Redesigning a nanobody against MJ0287

The site on MJ0287, an uncharacterized protein from Methanocaldococcus jannaschii, posed a problem of mixed chemistry. Its helices set aromatic rings beside acidic and polar side chains, so a binder had to cover greasy surface without stranding groups that need water or a hydrogen-bond partner.

Target sequence: MRIPPPLSNNKNRNRRYKRSQFEVIFEILHIIKEGEQIKTRIMYAANLDWRNFSKYIDFLISNGFIKKNKEKFELTELGKKLYSSLYELFEIMNSKP

Starting nanobody: QVQLVETGGGLVQPGGSLRLSCTASGFTFKDYNMNWVRQAPGKGLEWLSGIKGISGRIYYADSVKGRFTISRDNAKNTLYLQMNSLQPDDTAVYFCARDRRILSIGELVYWGQGTQVTVSS

The predicted pose of the binder on its target:
């Protein structure tokens, strides 16, 4: 049985960065789009603490991008549109010149 | 569940070539950043190459630039590493790894079992 290798290399160990709010929103929407509906599983997948996760979820619900039904989260039609727009944005921003 | 399976390792002579494959399942392969990492005997992990999911942008470690080529076939959920001009110090276990999040870089959480590459006369 192999022991899993460590998670990072030198390039990433020497760098600190924080995600922008749009990056975090996009990643949460993506996780839900992939079918993860349970709060704690979404939070883990998004690598967020509870306080920050709650703020993003509250924002997303309040603006109608996601909905909560019996503790399960789903994208609304507006949330799917936001996801698609952010996907295109990040595709453009990371394109080769 | 996320699953990554590497194939294509083996014994090859110095100067030879080898192509590794990594078949992925349990996630939307096309959207995630994918990586090749190796571990030589008695040494630590060395990141070799990555390819972004959304943009397709490709990165190489200096140690393998010009000799190794990363690619992906999103229709087959398969990541590739073409290795040319192999030398004995390329002997290692080669791992396929996925980044944790769709936009993360270098947060390698999901790993395959690895495939052995041995370069020897």
């Amino acid at each position: 049985m192999r022991i899993p290798p460590p998670l990072s290399n030198n390039k990433n160990r020497n760098r600190r960065y924080k995600r922008s709010q749009f990056e975090v929103i996009f990643e949460i929407l993506h996780i839900i789009k992939e079918g993860e509906q349970i709060k704690t599983r979404i939070m883990y997948a998004a690598n967020l603490d509870w306080r920050n996760f709650s703020k993003y979820i509250d924002f997303l619900i309040s603006n109608g991008f996601i909905k909560k039904n019996k503790e399960k989260f789903e994208l609304t039609e507006l949330g799917k549109k936001l996801y698609s727009s952010l996907y295109e944005l990040f595709e453009i921003m990371n394109s080769k010149p | 569940q996320v699953q990554l399976v590497e194939t294509g390792g083996g014994l090859v002579q110095p100067g030879g070539s080898l192509r590794l494959s990594c078949t992925a399942s349990g996630f939307t392969f096309k959207d995630y950043n994918m990586n090749w990492v190796r571990q030589a005997p008695g040494k630590g992990l060395e990141w070799l190459s990555g390819i972004k999911g959304i943009s397709g942008r490709i990165y190489y470690a200096d140690s393998v630039k010009g000799r190794f080529t990363i690619s992906r076939d999103n229709a087959k959920n398969t990541l590739y590493l073409q290795m040319n001009s192999l030398q004995p110090d390329d002997t290692a276990v080669y791992f396929c790894a996925r980044d944790r999040r769709i936009l993360s870089i270098g947060e390698l959480v999901y790993w395959g079992q690895g495939t052995q590459v041995t370069v020897s006369s």

All structures and binding changes were predicted by computer, with nothing measured at the bench. Residues were numbered sequentially along each chain, not by an antibody scheme. Each step was compared with the parent sequence, the best design up to that point.

The first step, I102V in CDR3, scored above the starting design. Ile102 had rested against the target's Phe26, Glu27 and His30, and valine, one carbon shorter, kept the two rings while letting go of Glu27. The pose shifted, and the hydrogen bond to His30 passed from the binder's Tyr32 to its Asp31. Trimming hydrocarbon beside a carboxylate may have eased the fit. This variant became the parent sequence.

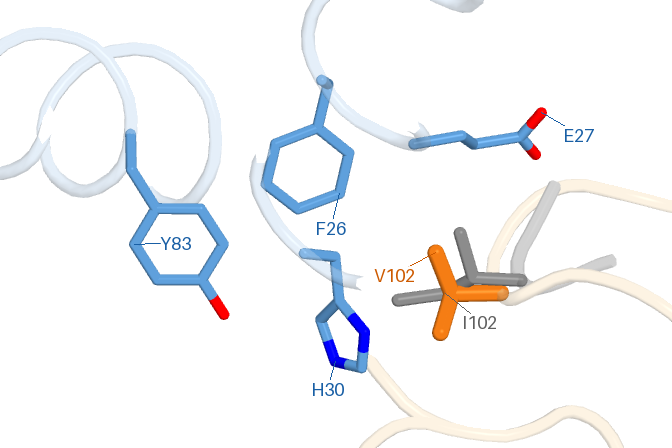
I102V, with the old side chain in gray, the new one in orange, and target Phe26, Glu27, His30 and Tyr83 in blue. The close-ups each come from a single predicted structure, whose polar contacts are dashed; the text goes by what most predictions agree on, which may be fewer bonds.

R57W in CDR2 scored level with the parent sequence. Arg57 had only grazed the target's Asn94, Lys96 and Pro97, whereas the indole lay against Ser95, Lys96 and Pro97. The binder's framework also gained contacts near the target's N-terminus. Chain ends are often mobile, which may be why covering them brought no benefit. Arg57 was kept.

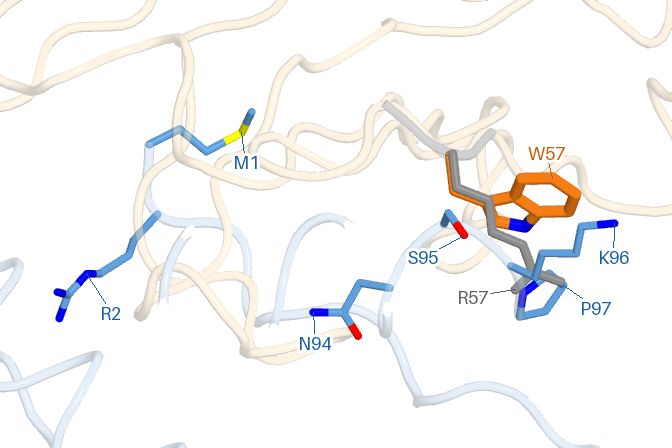
R57W, shown with target Asn94, Ser95, Lys96 and Pro97.

With T28R in CDR1, the design scored far below the parent sequence. Thr28 had hydrogen-bonded to the target's Glu34 through both backbone and side chain. Arginine could in principle pair with that acid, but the variant had no reliably predicted binding mode. The short hydroxyl side chain probably supplied a geometry that a long, flexible cation could not.

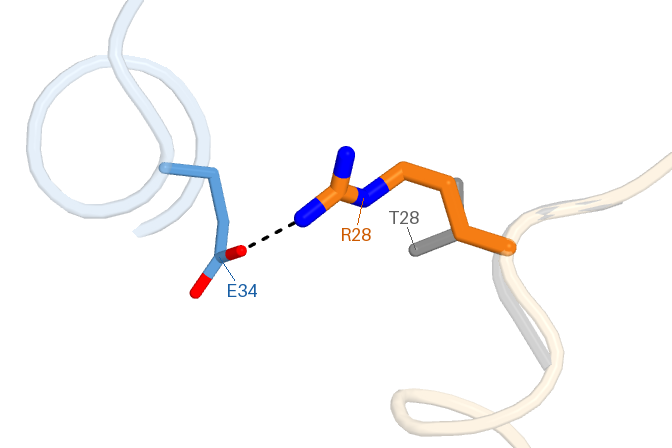
T28R and target Glu34, with the old binder superimposed on the new pose.

D99E in CDR3 also scored far below the parent sequence. Asp99 had made no persistent contact with the target, yet an extra methylene left the binder's placement uncertain. The contacts did not explain this, although an effect on the loop's shape was plausible.

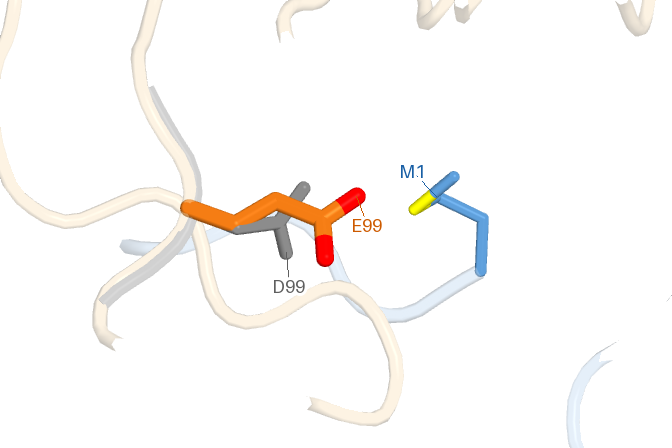
D99E and target Met1, with the old binder overlaid on the new pose.

The substitution V102R scored about the same as the parent sequence. In a different pose, arginine gave up valine's contact with the target's Phe26, formed a salt bridge with Glu27, and hydrogen-bonded to His30 while lying against it. Polar gains seemed to offset the lost nonpolar contact, and Val102 stayed.

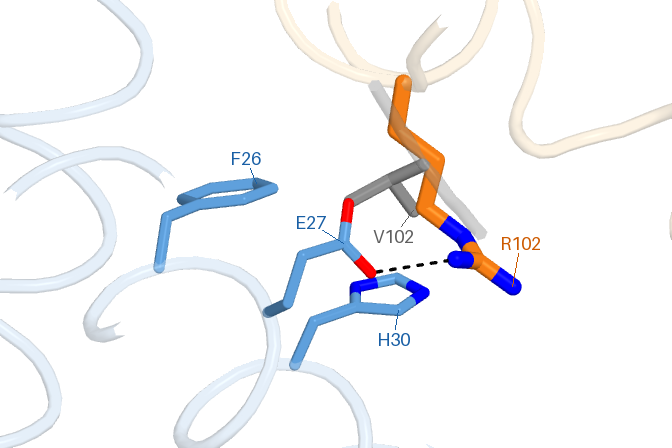
V102R, shown with target Phe26, Glu27 and His30.

Y32N in CDR1 dropped the design far below the parent sequence. Tyr32 had leaned on the target's His30 and Glu34 and hydrogen-bonded to the latter. With asparagine, no dependable complex emerged. The amide was presumably too short to reach the acid and too small to replace the ring.

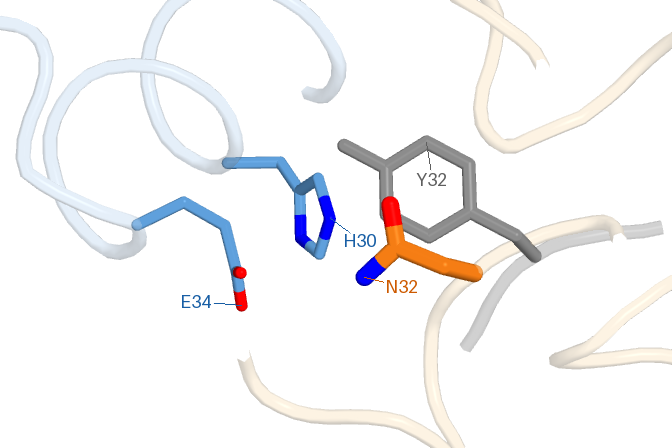
Y32N, shown with target His30 and Glu34.

L103N in CDR3 likewise scored far below the parent sequence. Leu103 had nestled among the target's Glu23, Phe26, Glu27 and Phe90, with its backbone hydrogen-bonded to Glu27. The asparagine variant could not be placed with confidence. Since the two side chains are similar in size, the likely cost was putting a polar amide against the phenylalanines.

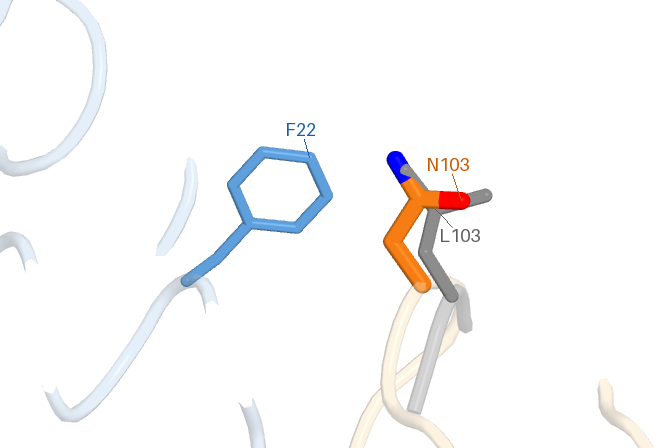
L103N and target Phe22, with the old binder superimposed on the new pose.

The next step, V102H, scored far below the parent sequence. Valine's contacts with the target's Phe26 and His30 gave way to an uncertain pose. Size alone was not the explanation, since arginine had been tolerated. Perhaps the rigid imidazole could copy neither valine's compact fit nor arginine's reach to Glu27.

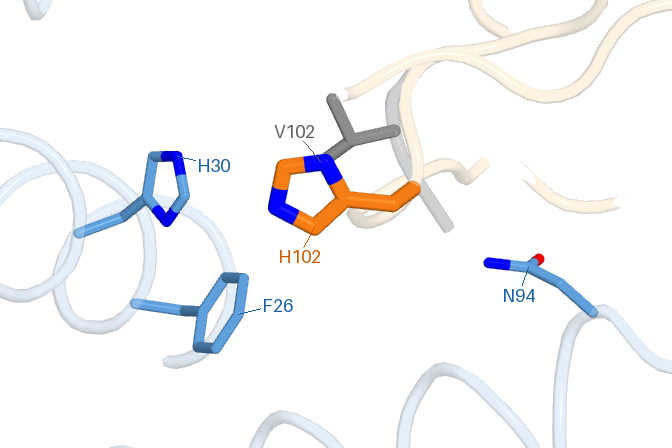
V102H and target Phe26, His30 and Asn94, with the old binder overlaid on the new pose.

K52E, a charge reversal in CDR2, scored on a par with the parent sequence. Lys52 had only brushed the target's Asn94 in this parent, while glutamate formed a salt bridge with the target's Arg13. That arginine also gained a hydrogen bond from the binder's Tyr59 but came near the like charge of its Arg57, which replaced Ser55 in bonding to the target's Asn94 backbone. The changes apparently cancelled, and Lys52 was retained.

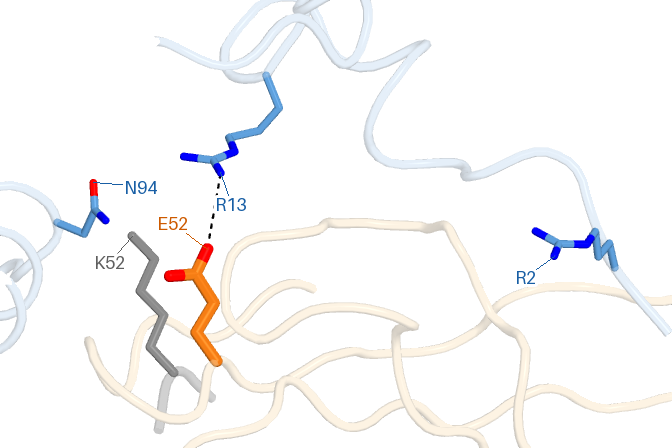
K52E, shown with target Arg2, Arg13 and Asn94.

I105S in CDR3 scored neither clearly above nor below the parent sequence. Isoleucine had touched the target's Pro5, and serine met Lys11 instead. The binder's Arg57 and Tyr59 picked up contacts with the target's Lys96 and Ser8, respectively. The nonpolar contact with Pro5 thus appeared dispensable, but the substitution was not carried forward.

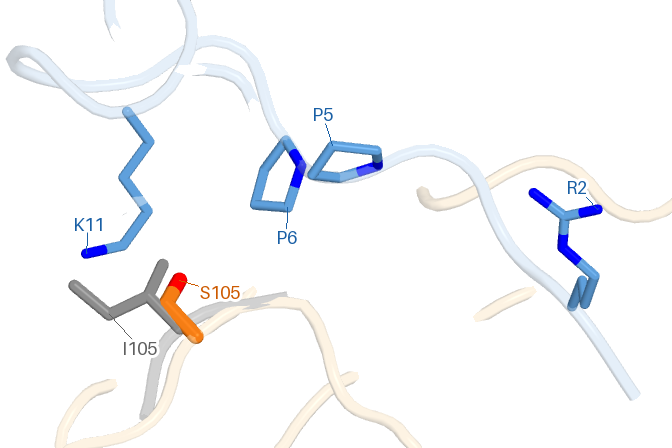
I105S, shown with target Arg2, Pro5, Pro6 and Lys11.

R101H in CDR3 scored far below the parent sequence. Arg101 had stretched along the target's Arg19, Glu27 and Ala46, forming a salt bridge with Glu27 despite the nearby positive charge of Arg19. Histidine yielded no trustworthy pose. Shorter and mostly neutral, it probably could not sustain that ion pair.

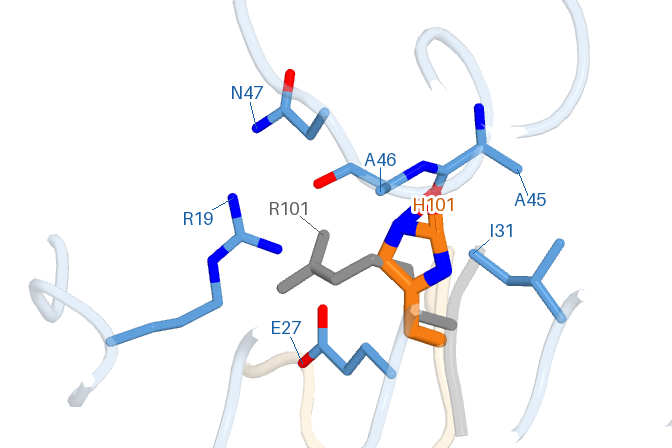
R101H, shown with target Arg19, Glu27, Ala46 and Asn47.

With S55G in CDR2, the design scored above the parent sequence. Ser55 had sat against the target's Asn94 and hydrogen-bonded to its backbone, whereas glycine only skimmed Glu91 and Asn94 through Lys96. As the pose shifted, however, the binder's Lys52 hydrogen-bonded to Asn94 and its Ile54 reached the target's Phe90. Removing the side chain seemed to let the neighbouring residues settle closer. Gly55 joined Val102 in the parent sequence.

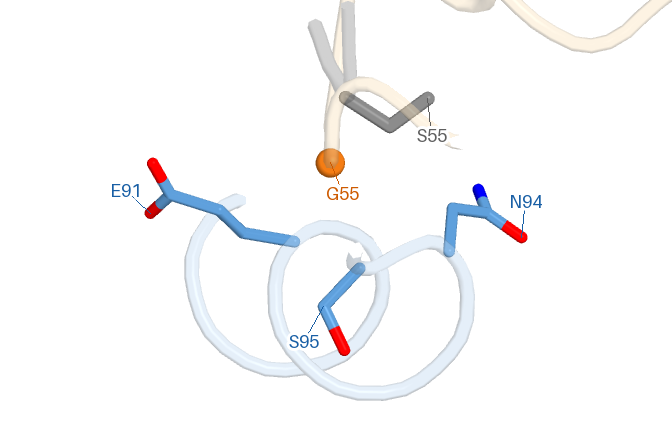
S55G, shown with target Glu91, Asn94 and Ser95.

V102K scored far below this new parent sequence. Where valine had covered the target's Phe26 and His30, lysine left the complex poorly defined. Positive charge was therefore unlikely to be the whole reason for arginine's tolerance. Its flat guanidinium can stack and donate hydrogen bonds in ways an amine cannot, though the two were tried in different parents.

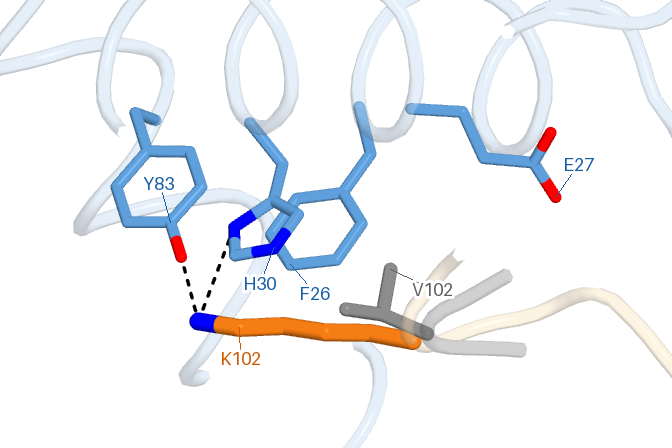
V102K, shown with target Phe26, Glu27, His30 and Tyr83.

I105L scored slightly below the parent sequence. Ile105 had no lasting target contact by this stage, and the leucine, in a shifted pose, met the target's Arg15 and bonded to it through its own backbone. Meanwhile the binder's Tyr32 lost its packing against the target's Glu34, its Asp31 approached that same acid, and its Arg57 lost a backbone bond to Asn94. These costs may have outweighed the new contacts.

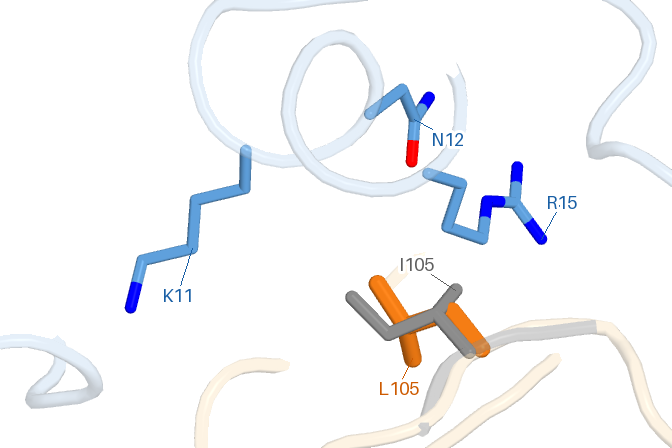
I105L and target Lys11, Asn12 and Arg15, with the old binder superimposed on the new pose.

K52Q scored roughly level with the parent sequence. Glutamine stayed against the target's Asn94 but lacked lysine's hydrogen bond. The binder's Arg57 also lost its backbone bond there, while framework residues gained contacts with the target's Pro5 through Leu7. Together with K52E, this suggested that charge mattered little at position 52, and lysine remained.

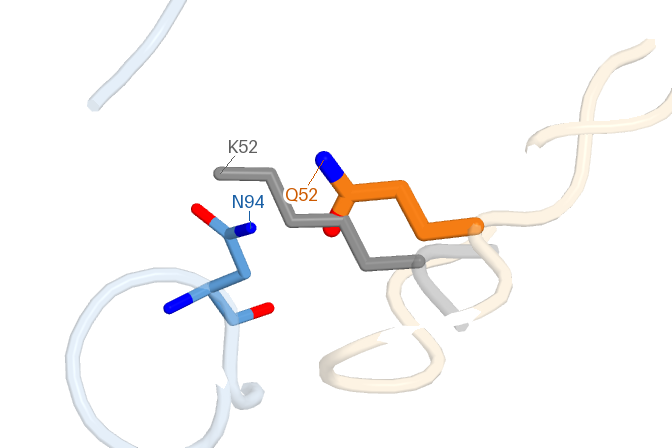
K52Q, shown with target Asn94.

G55Y put the design far below the parent sequence. Tyrosine made fuller contact than glycine had, lying against the target's Phe90, Glu91 and Asn94 and hydrogen-bonding to Asn94. But the pose shifted, parting the binder's Lys52 from Asn94 and its Ile54 from Phe90. The ring appeared to displace the very contacts that glycine had allowed.

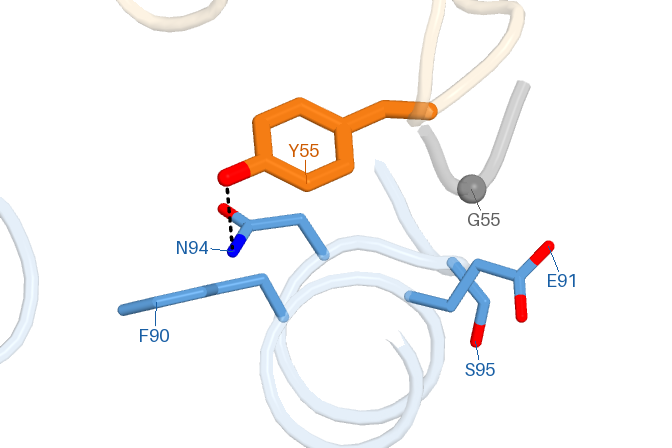
G55Y, shown with target Phe90, Glu91, Asn94 and Ser95.

D99A scored above the parent sequence and was kept. Neither aspartate nor alanine touched the target consistently, but in the shifted pose the binder's Arg100 settled against the target's Tyr44 and Ala45, and its Arg101 against Asn47. Read alongside D99E, this suggested an indirect effect, with a small neutral residue letting CDR3 position its arginines better than either acid did.

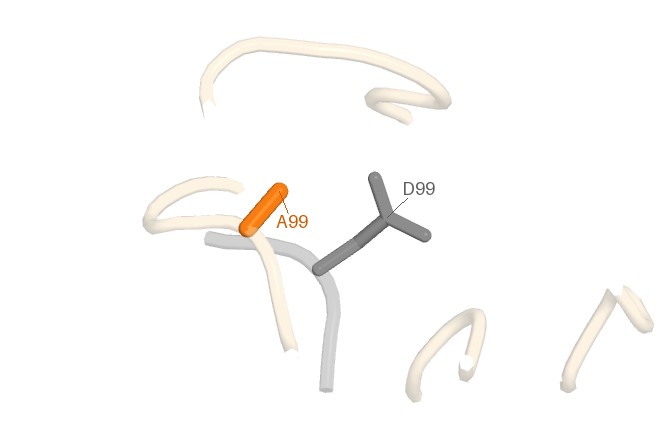
D99A, with no target residue near enough to be drawn.

The best design overall carried S55G, D99A and I102V. It scored far above the starting nanobody, and its interface was predicted with confidence.

Final sequence: QVQLVETGGGLVQPGGSLRLSCTASGFTFKDYNMNWVRQAPGKGLEWLSGIKGIGGRIYYADSVKGRFTISRDNAKNTLYLQMNSLQPDDTAVYFCARARRVLSIGELVYWGQGTQVTVSS

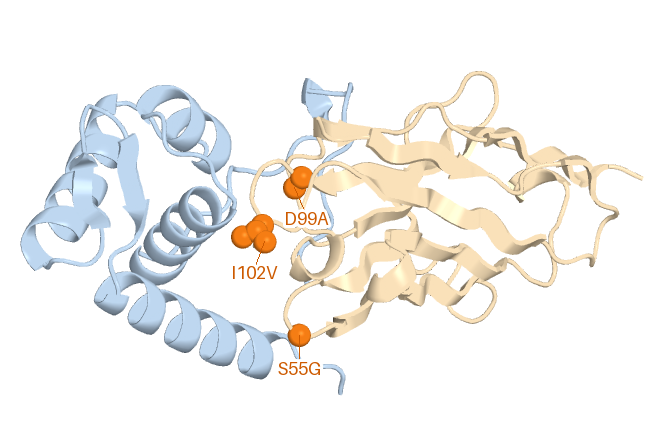
The final complex, with the target in pale blue, the binder in pale orange, and the side chains that differ from the start as orange spheres.

The predictions favored a CDR3 with arginine at 101 to pair with the target's Glu27, compact valine at 102 against Phe26 and His30, and nonpolar leucine at 103 against Phe26 and Phe90. In CDR1 they favored the hydroxyl of Thr28 and the phenol of Tyr32, both directed at the target's Glu34. The binder's Asp31 and Ile54 also lay in the interface but were never varied.

Small residues were preferred at binder positions 55 and 99, apparently for what they let their neighbours do. In the final model, the backbone of Gly55 through Arg57 hydrogen-bonded to that of the target's Asn94 and Lys96. The side chains at binder positions 52, 57 and 105 mattered less, and extra contacts with the target's N-terminal stretch brought no gain. For predicted binding, the changes to avoid were arginine at 28, a short amide at 32 or 103, bulk at 55, a longer acid at 99, histidine at 101, and histidine or lysine at 102.